Designing a minibinder against a Chlamydia membrane associated protein

The site on this Chlamydia membrane associated protein posed a problem of mixed chemistry. Its helices presented phenylalanines and small alanines among acidic and basic side chains, so a binder had to cover nonpolar surface while accommodating nearby charges.

Target sequence: MLFWGIFSLCLGGLFGGYCRLRYTAKALLLSWRQLLRLALKKREVLQEIAALQTFPLLRLEEEIAFLKQGSFYSLKEFLKASDADGVTFYEMERFFTLRLKQTLASLQESLHQEAVQHLMEELLAYENAFSFEAFAFEKAAETYATLHGHPVIQFSGKLFRFPQISFPPLDEAI

Starting binder sequence: EIRREIRKKKLMKKIEKLLKKFKKRNPKVYKEIRSFLGKKIGSSSSVEQLAYPYEALSRVFAIQ

The binder's second and third helices initially lay against target Phe132, Phe135 and their neighbours. All structures and outcomes here were computed from predictions of the interface, not measured. Each variant was made from, and compared with, the best design so far.

1. The first variant carried L57V, and predicted binding was diminished. Neither leucine nor valine at this third-helix position touched the target steadily, while binder Tyr52 shifted from target Leu38 to Phe132. The contacts did not clearly explain the loss.

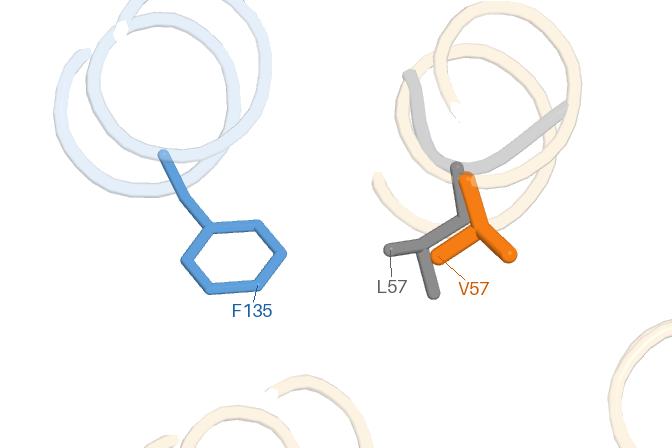
L57V near target Phe135, with the old side chain gray, the new one orange and target residues blue, as in the other close-ups. These views use one predicted model apiece and draw its polar contacts as dashes; the text follows the consensus of the predictions, so the two can differ.

2. For K40N, the predicted verdict was neutral. In the second helix, binder Lys40 had rested against target Ser131 and Phe132 and hydrogen-bonded to the serine. The shorter asparagine kept only the Phe132 contact, suggesting that the hydrogen bond was dispensable.

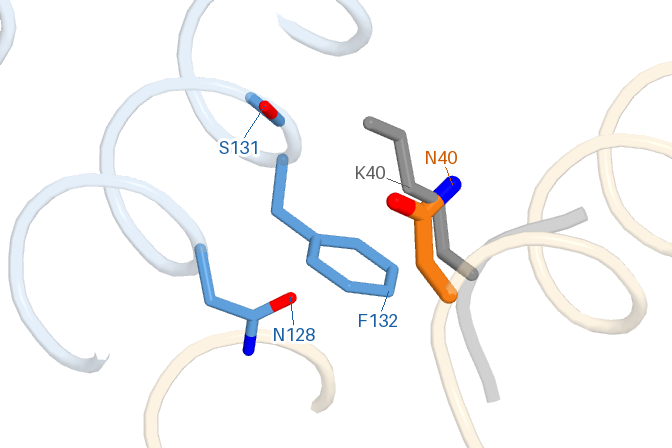
K40N with target Asn128, Ser131 and Phe132.

3. The variant combining F36E and I41P showed essentially unchanged predicted binding. Glutamate kept binder Phe36's contacts with target Phe132 and Phe135 but not Ser131, and proline gave up binder Ile41's contact with Phe132. Binder Tyr52 also let go of target Glu133. New contacts, including binder Ala56 against Phe132, may have compensated.

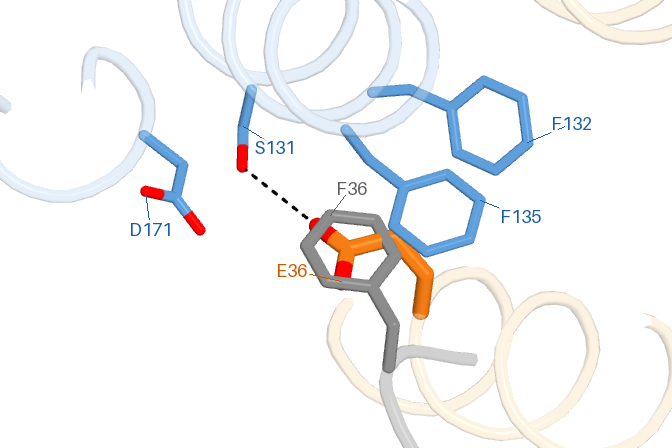
F36E with target Ser131, Phe132, Phe135 and Asp171.

4. With I41A, the binder was predicted to bind far worse. Its Ile41 had leaned on target Phe132, and with alanine the complex could not be modelled reliably. Lost nonpolar contact was an incomplete explanation, since the preceding variant had tolerated losing it.

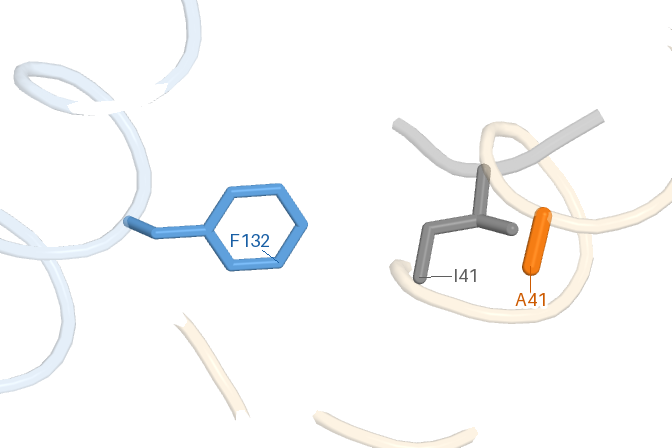
I41A beside target Phe132, with the variant superimposed on the earlier design's pose.

5. P53A appeared to boost binding in the model. Alanine touched target Phe132 as proline had, and neighbouring binder Tyr52 moved from target Leu38 onto that ring. Alanine suits a helix and restores the backbone NH that proline lacks, which may have helped the third helix settle. This became the best design so far.

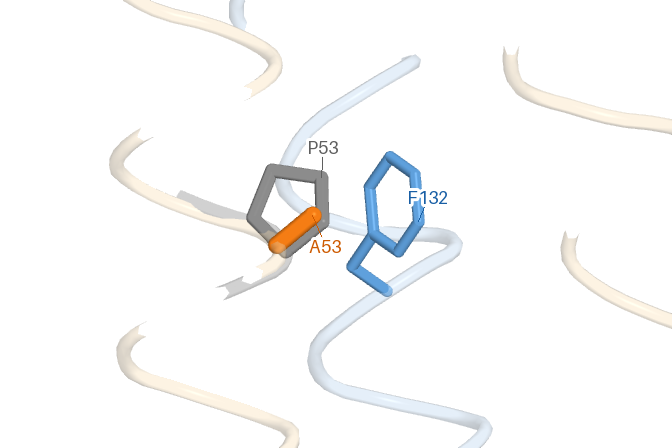
P53A against target Phe132.

6. Together, E32R and A53L sharply reduced predicted binding. Binder Glu32, in the second helix, had formed a salt bridge with target Lys139. Arginine paired with target Glu138 instead, but brought positive charge close to Lys139. Leucine still touched target Phe132, while binder Leu37 and Ile41 lost that ring. Charge repulsion, crowding or both could have been responsible.

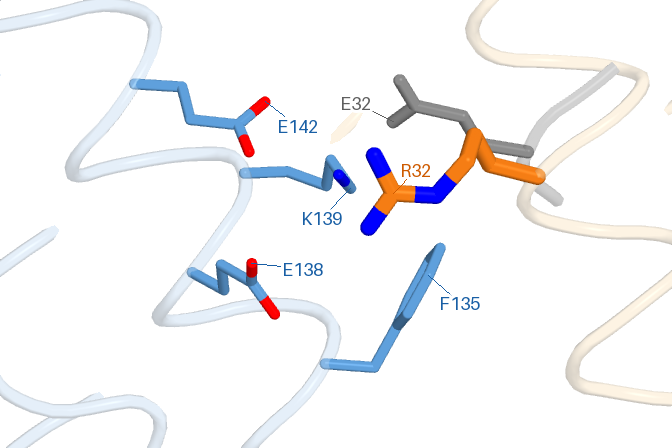
E32R with target Phe135, Glu138, Lys139 and Glu142.

7. Next came Y30A, which left computed binding about the same. Neither side chain at this second-helix position made lasting contact with the target, so the aromatic ring seemed to contribute little to the interface.

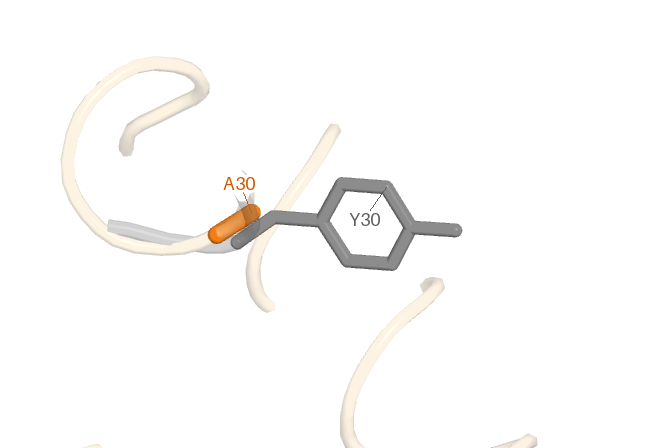
Y30A, with no target residue near enough to draw.

8. The predicted verdict on A53K was a loss. Lysine kept alanine's contact with target Phe132 and added a hydrogen bond to target Asn128, but binder Lys40 came off Phe132 and binder Gln49 off Asn128. Despite some new contacts elsewhere, a long side chain here seemed to displace its neighbours, as leucine may have done.

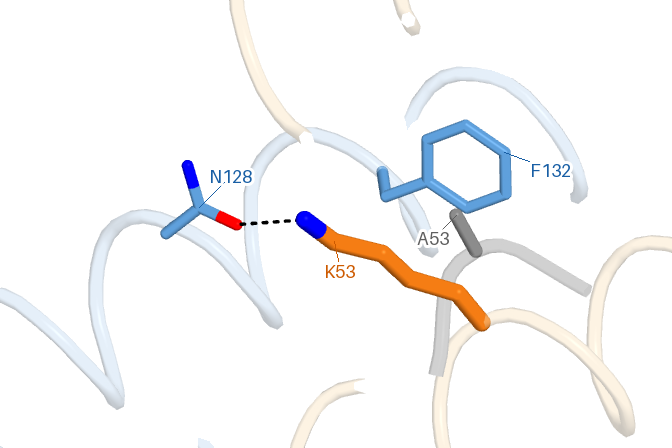
A53K with target Asn128 and Phe132.

9. The Y52K variant showed reduced predicted binding. Binder Tyr52, in the third helix, had covered target Ala129, Phe132 and Glu133 and hydrogen-bonded to the glutamate. Lysine retained only Ala129 and sat near the positive target Arg37. Poorer packing and repulsion probably both contributed.

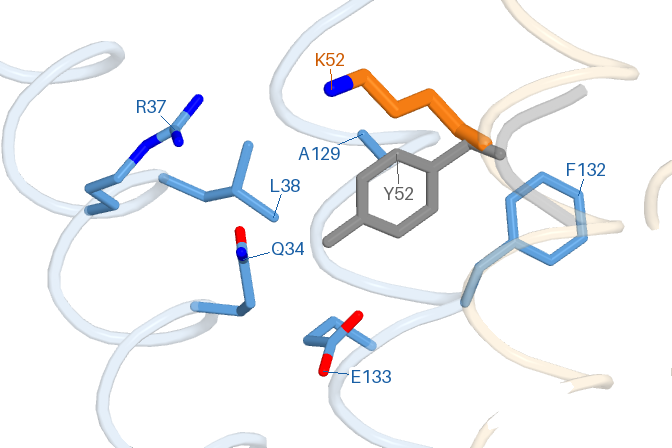
Y52K with target Arg37, Ala129, Phe132 and Glu133.

10. With A56R and Q64W, expected binding ended up far worse, and no dependable pose emerged. Binder Ala56 had just grazed target Phe132 and Ala136, while the terminal Gln64 had hydrogen-bonded to target Thr143 in the starting design. Either larger side chain might have been hard to accommodate, and their effects could not be separated.

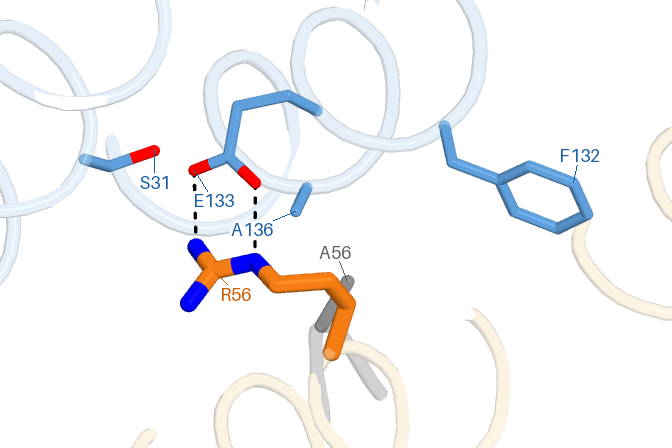
A56R with target Ser31, Phe132, Glu133 and Ala136.

11. Y52M appeared to compromise binding in the model. Methionine reached target Leu38 and Ala129 but lost tyrosine's contacts with Phe132 and Glu133, including the hydrogen bond. Binder Arg59 gained contacts with target Leu30 and Ser31, apparently too little to compensate. Since methionine is uncharged, repulsion was not the only way to lose ground here.

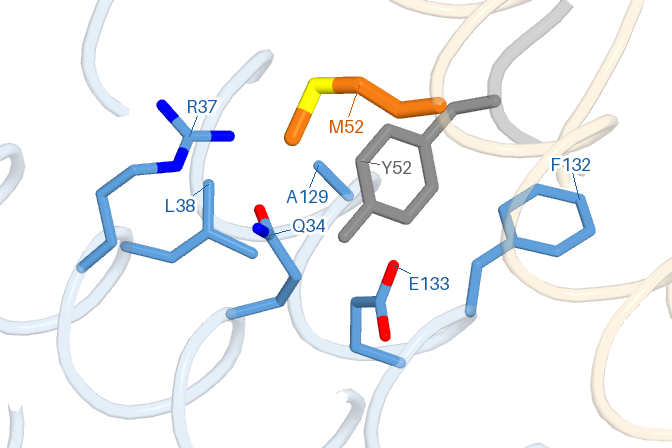
Y52M with target Leu38, Ala129, Phe132 and Glu133.

12. The pair K40V and R59Y greatly reduced predicted binding, leaving the binder without a reliable placement. Its Lys40 had lain against target Ser131 and Phe132, and its third-helix Arg59 had formed a salt bridge with target Glu133. Tyrosine cannot supply that charge and valine is a poor helix former, so either could have contributed.

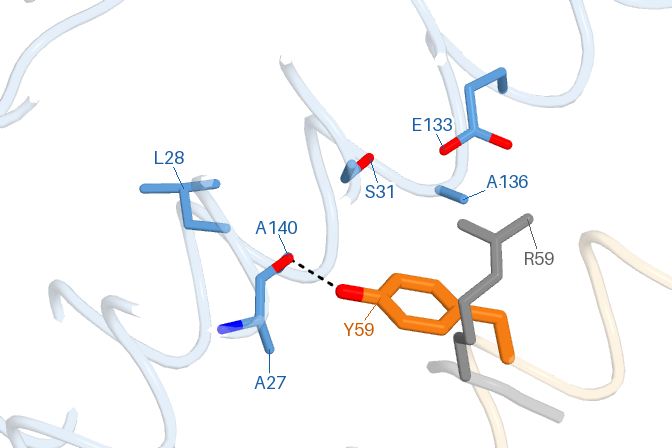
R59Y with target Ala27, Ser31, Glu133 and Ala136.

13. When E32M was examined, predicted binding was strongly diminished. Methionine only brushed target Phe135 and Lys139, and the glutamate's salt bridge to Lys139 was gone. Ending the like-charge approach to target Glu142 did not make up for it. This single mutation pointed to the value of an acid at binder position 32.

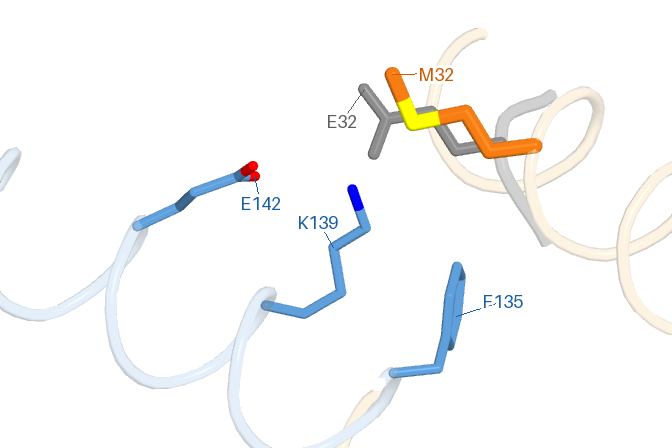
E32M with target Phe135, Lys139 and Glu142.

14. For I2E with K40L, the computed verdict was a loss. Binder position 2, in the first helix, stayed clear of the target with either residue, and leucine touched target Ser131 and Phe132 just as lysine had. The contacts revealed neither the cause nor which mutation was responsible.

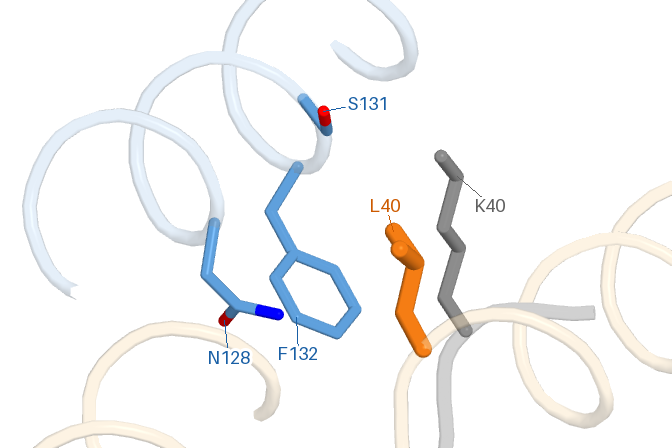
K40L with target Asn128, Ser131 and Phe132.

15. The variant carrying F36K and Y52I showed improved predicted binding. Lysine kept the phenylalanine's contact with target Phe135, gave up Ser131 and Phe132, and formed a salt bridge with target Asp171. Isoleucine rested on target Ala129 and Glu133, without tyrosine's hydrogen bond or Phe132 contact. Binder Val29 and Leu37 also closed onto Phe135. The new charge pair and rearranged packing were plausible causes, though neither mutation was tested alone. Both were carried forward in the new best design so far.

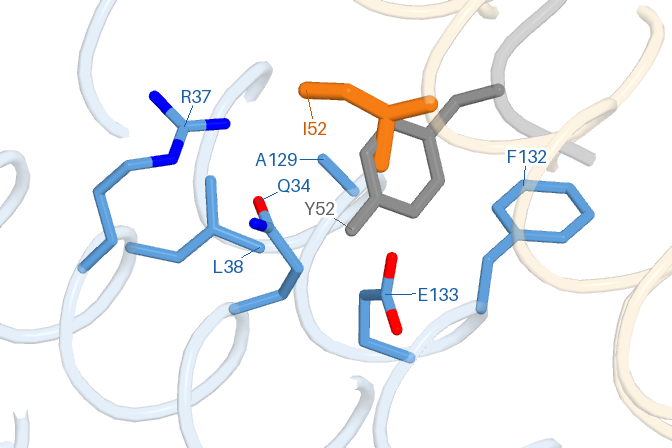
Y52I with target Leu38, Ala129, Phe132 and Glu133.

16. As for V60Y, the binder was predicted to bind far worse. Its third-helix Val60 had nestled against target Phe135, Ala136 and Lys139. Tyrosine lost Phe135, as did binder Val29, and the salt bridge from binder Lys36 to target Asp171 broke. The ring was probably too bulky for this spot.

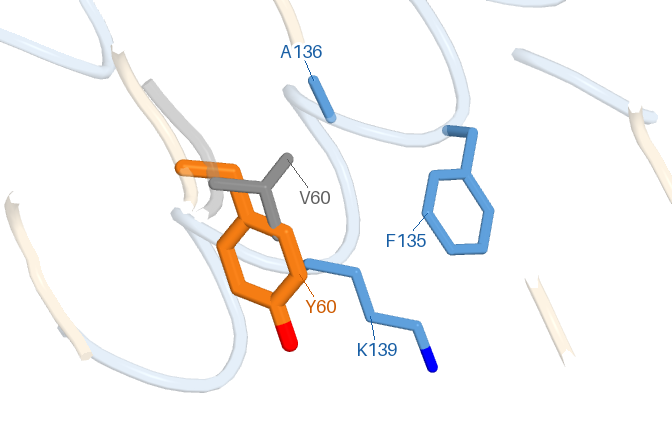
V60Y with target Phe135, Ala136 and Lys139.

17. S44G appeared neutral for modelled binding. Neither serine nor glycine in this binder loop engaged the target consistently. Binder Lys40 slipped off target Phe132, with no evident cost.

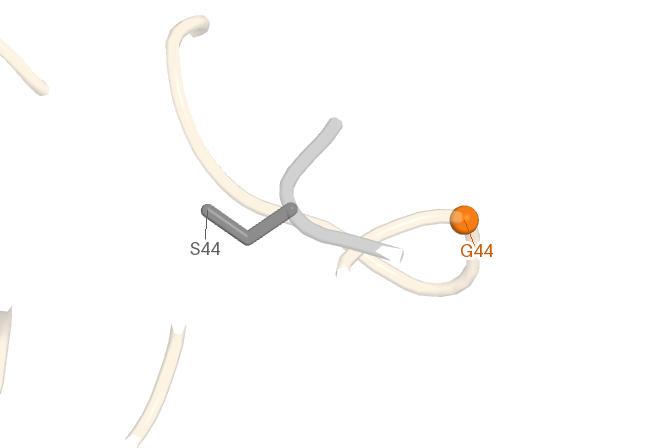
S44G, with the old binder superimposed on the new pose and no target residue near enough to draw.

18. E32Q combined with G38P reduced predicted binding. Glutamine stayed against target Phe135 but replaced the salt bridge to Lys139 with a hydrogen bond. Proline touched target Asn128, which glycine had not, but may have strained the binder's second helix. The loss fitted a preference for an acid at binder position 32 without isolating it.

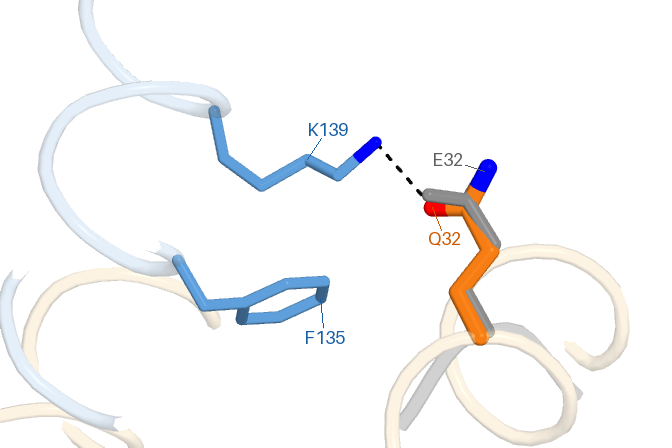
E32Q with target Phe135 and Lys139.

The best design overall was variant 15, carrying P53A, F36K and Y52I. It was predicted to bind far better than the starting design, with a confidently modelled interface.

Final binder sequence: EIRREIRKKKLMKKIEKLLKKFKKRNPKVYKEIRSKLGKKIGSSSSVEQLAIAYEALSRVFAIQ

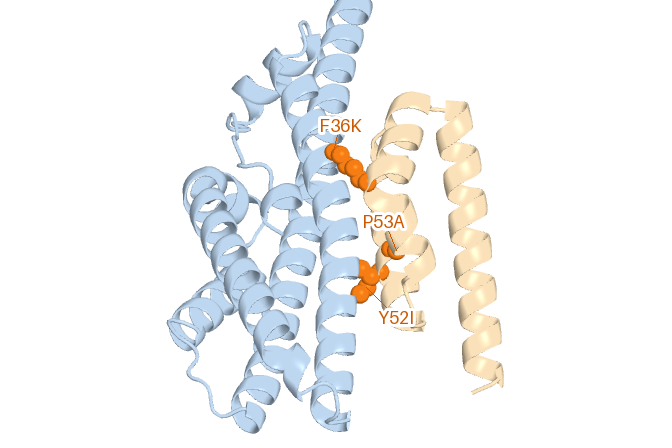
The final complex, with the target pale blue, the binder pale orange and side chains that differ from the start shown as orange spheres.

The predictions favored a binder that enclosed the two target phenylalanines with mostly aliphatic side chains. Binder Leu37, Ile41, Ala53, Ala56 and Leu57 surrounded Phe132, while Val29, Ile33, Leu37 and Val60 covered Phe135. Binder Ile63 extended the nonpolar contact to target Tyr23 and Ala140. At binder position 52, isoleucine against target Ala129 and Glu133 was favored, though only in company with Lys36.

Around this core, the predictions favored complementary charges: binder Glu32 with target Lys139, binder Lys36 with target Asp171, and binder Arg59 with target Glu133. The first pair had the most direct support. They disfavored removing that acid, placing long or bulky side chains at binder positions 53, 60 and possibly 56, and using lysine or methionine at 52. Shortening binder Ile41 to alanine or Leu57 to valine was also unfavorable, whereas positions 30 and 44, away from the target, tolerated smaller residues.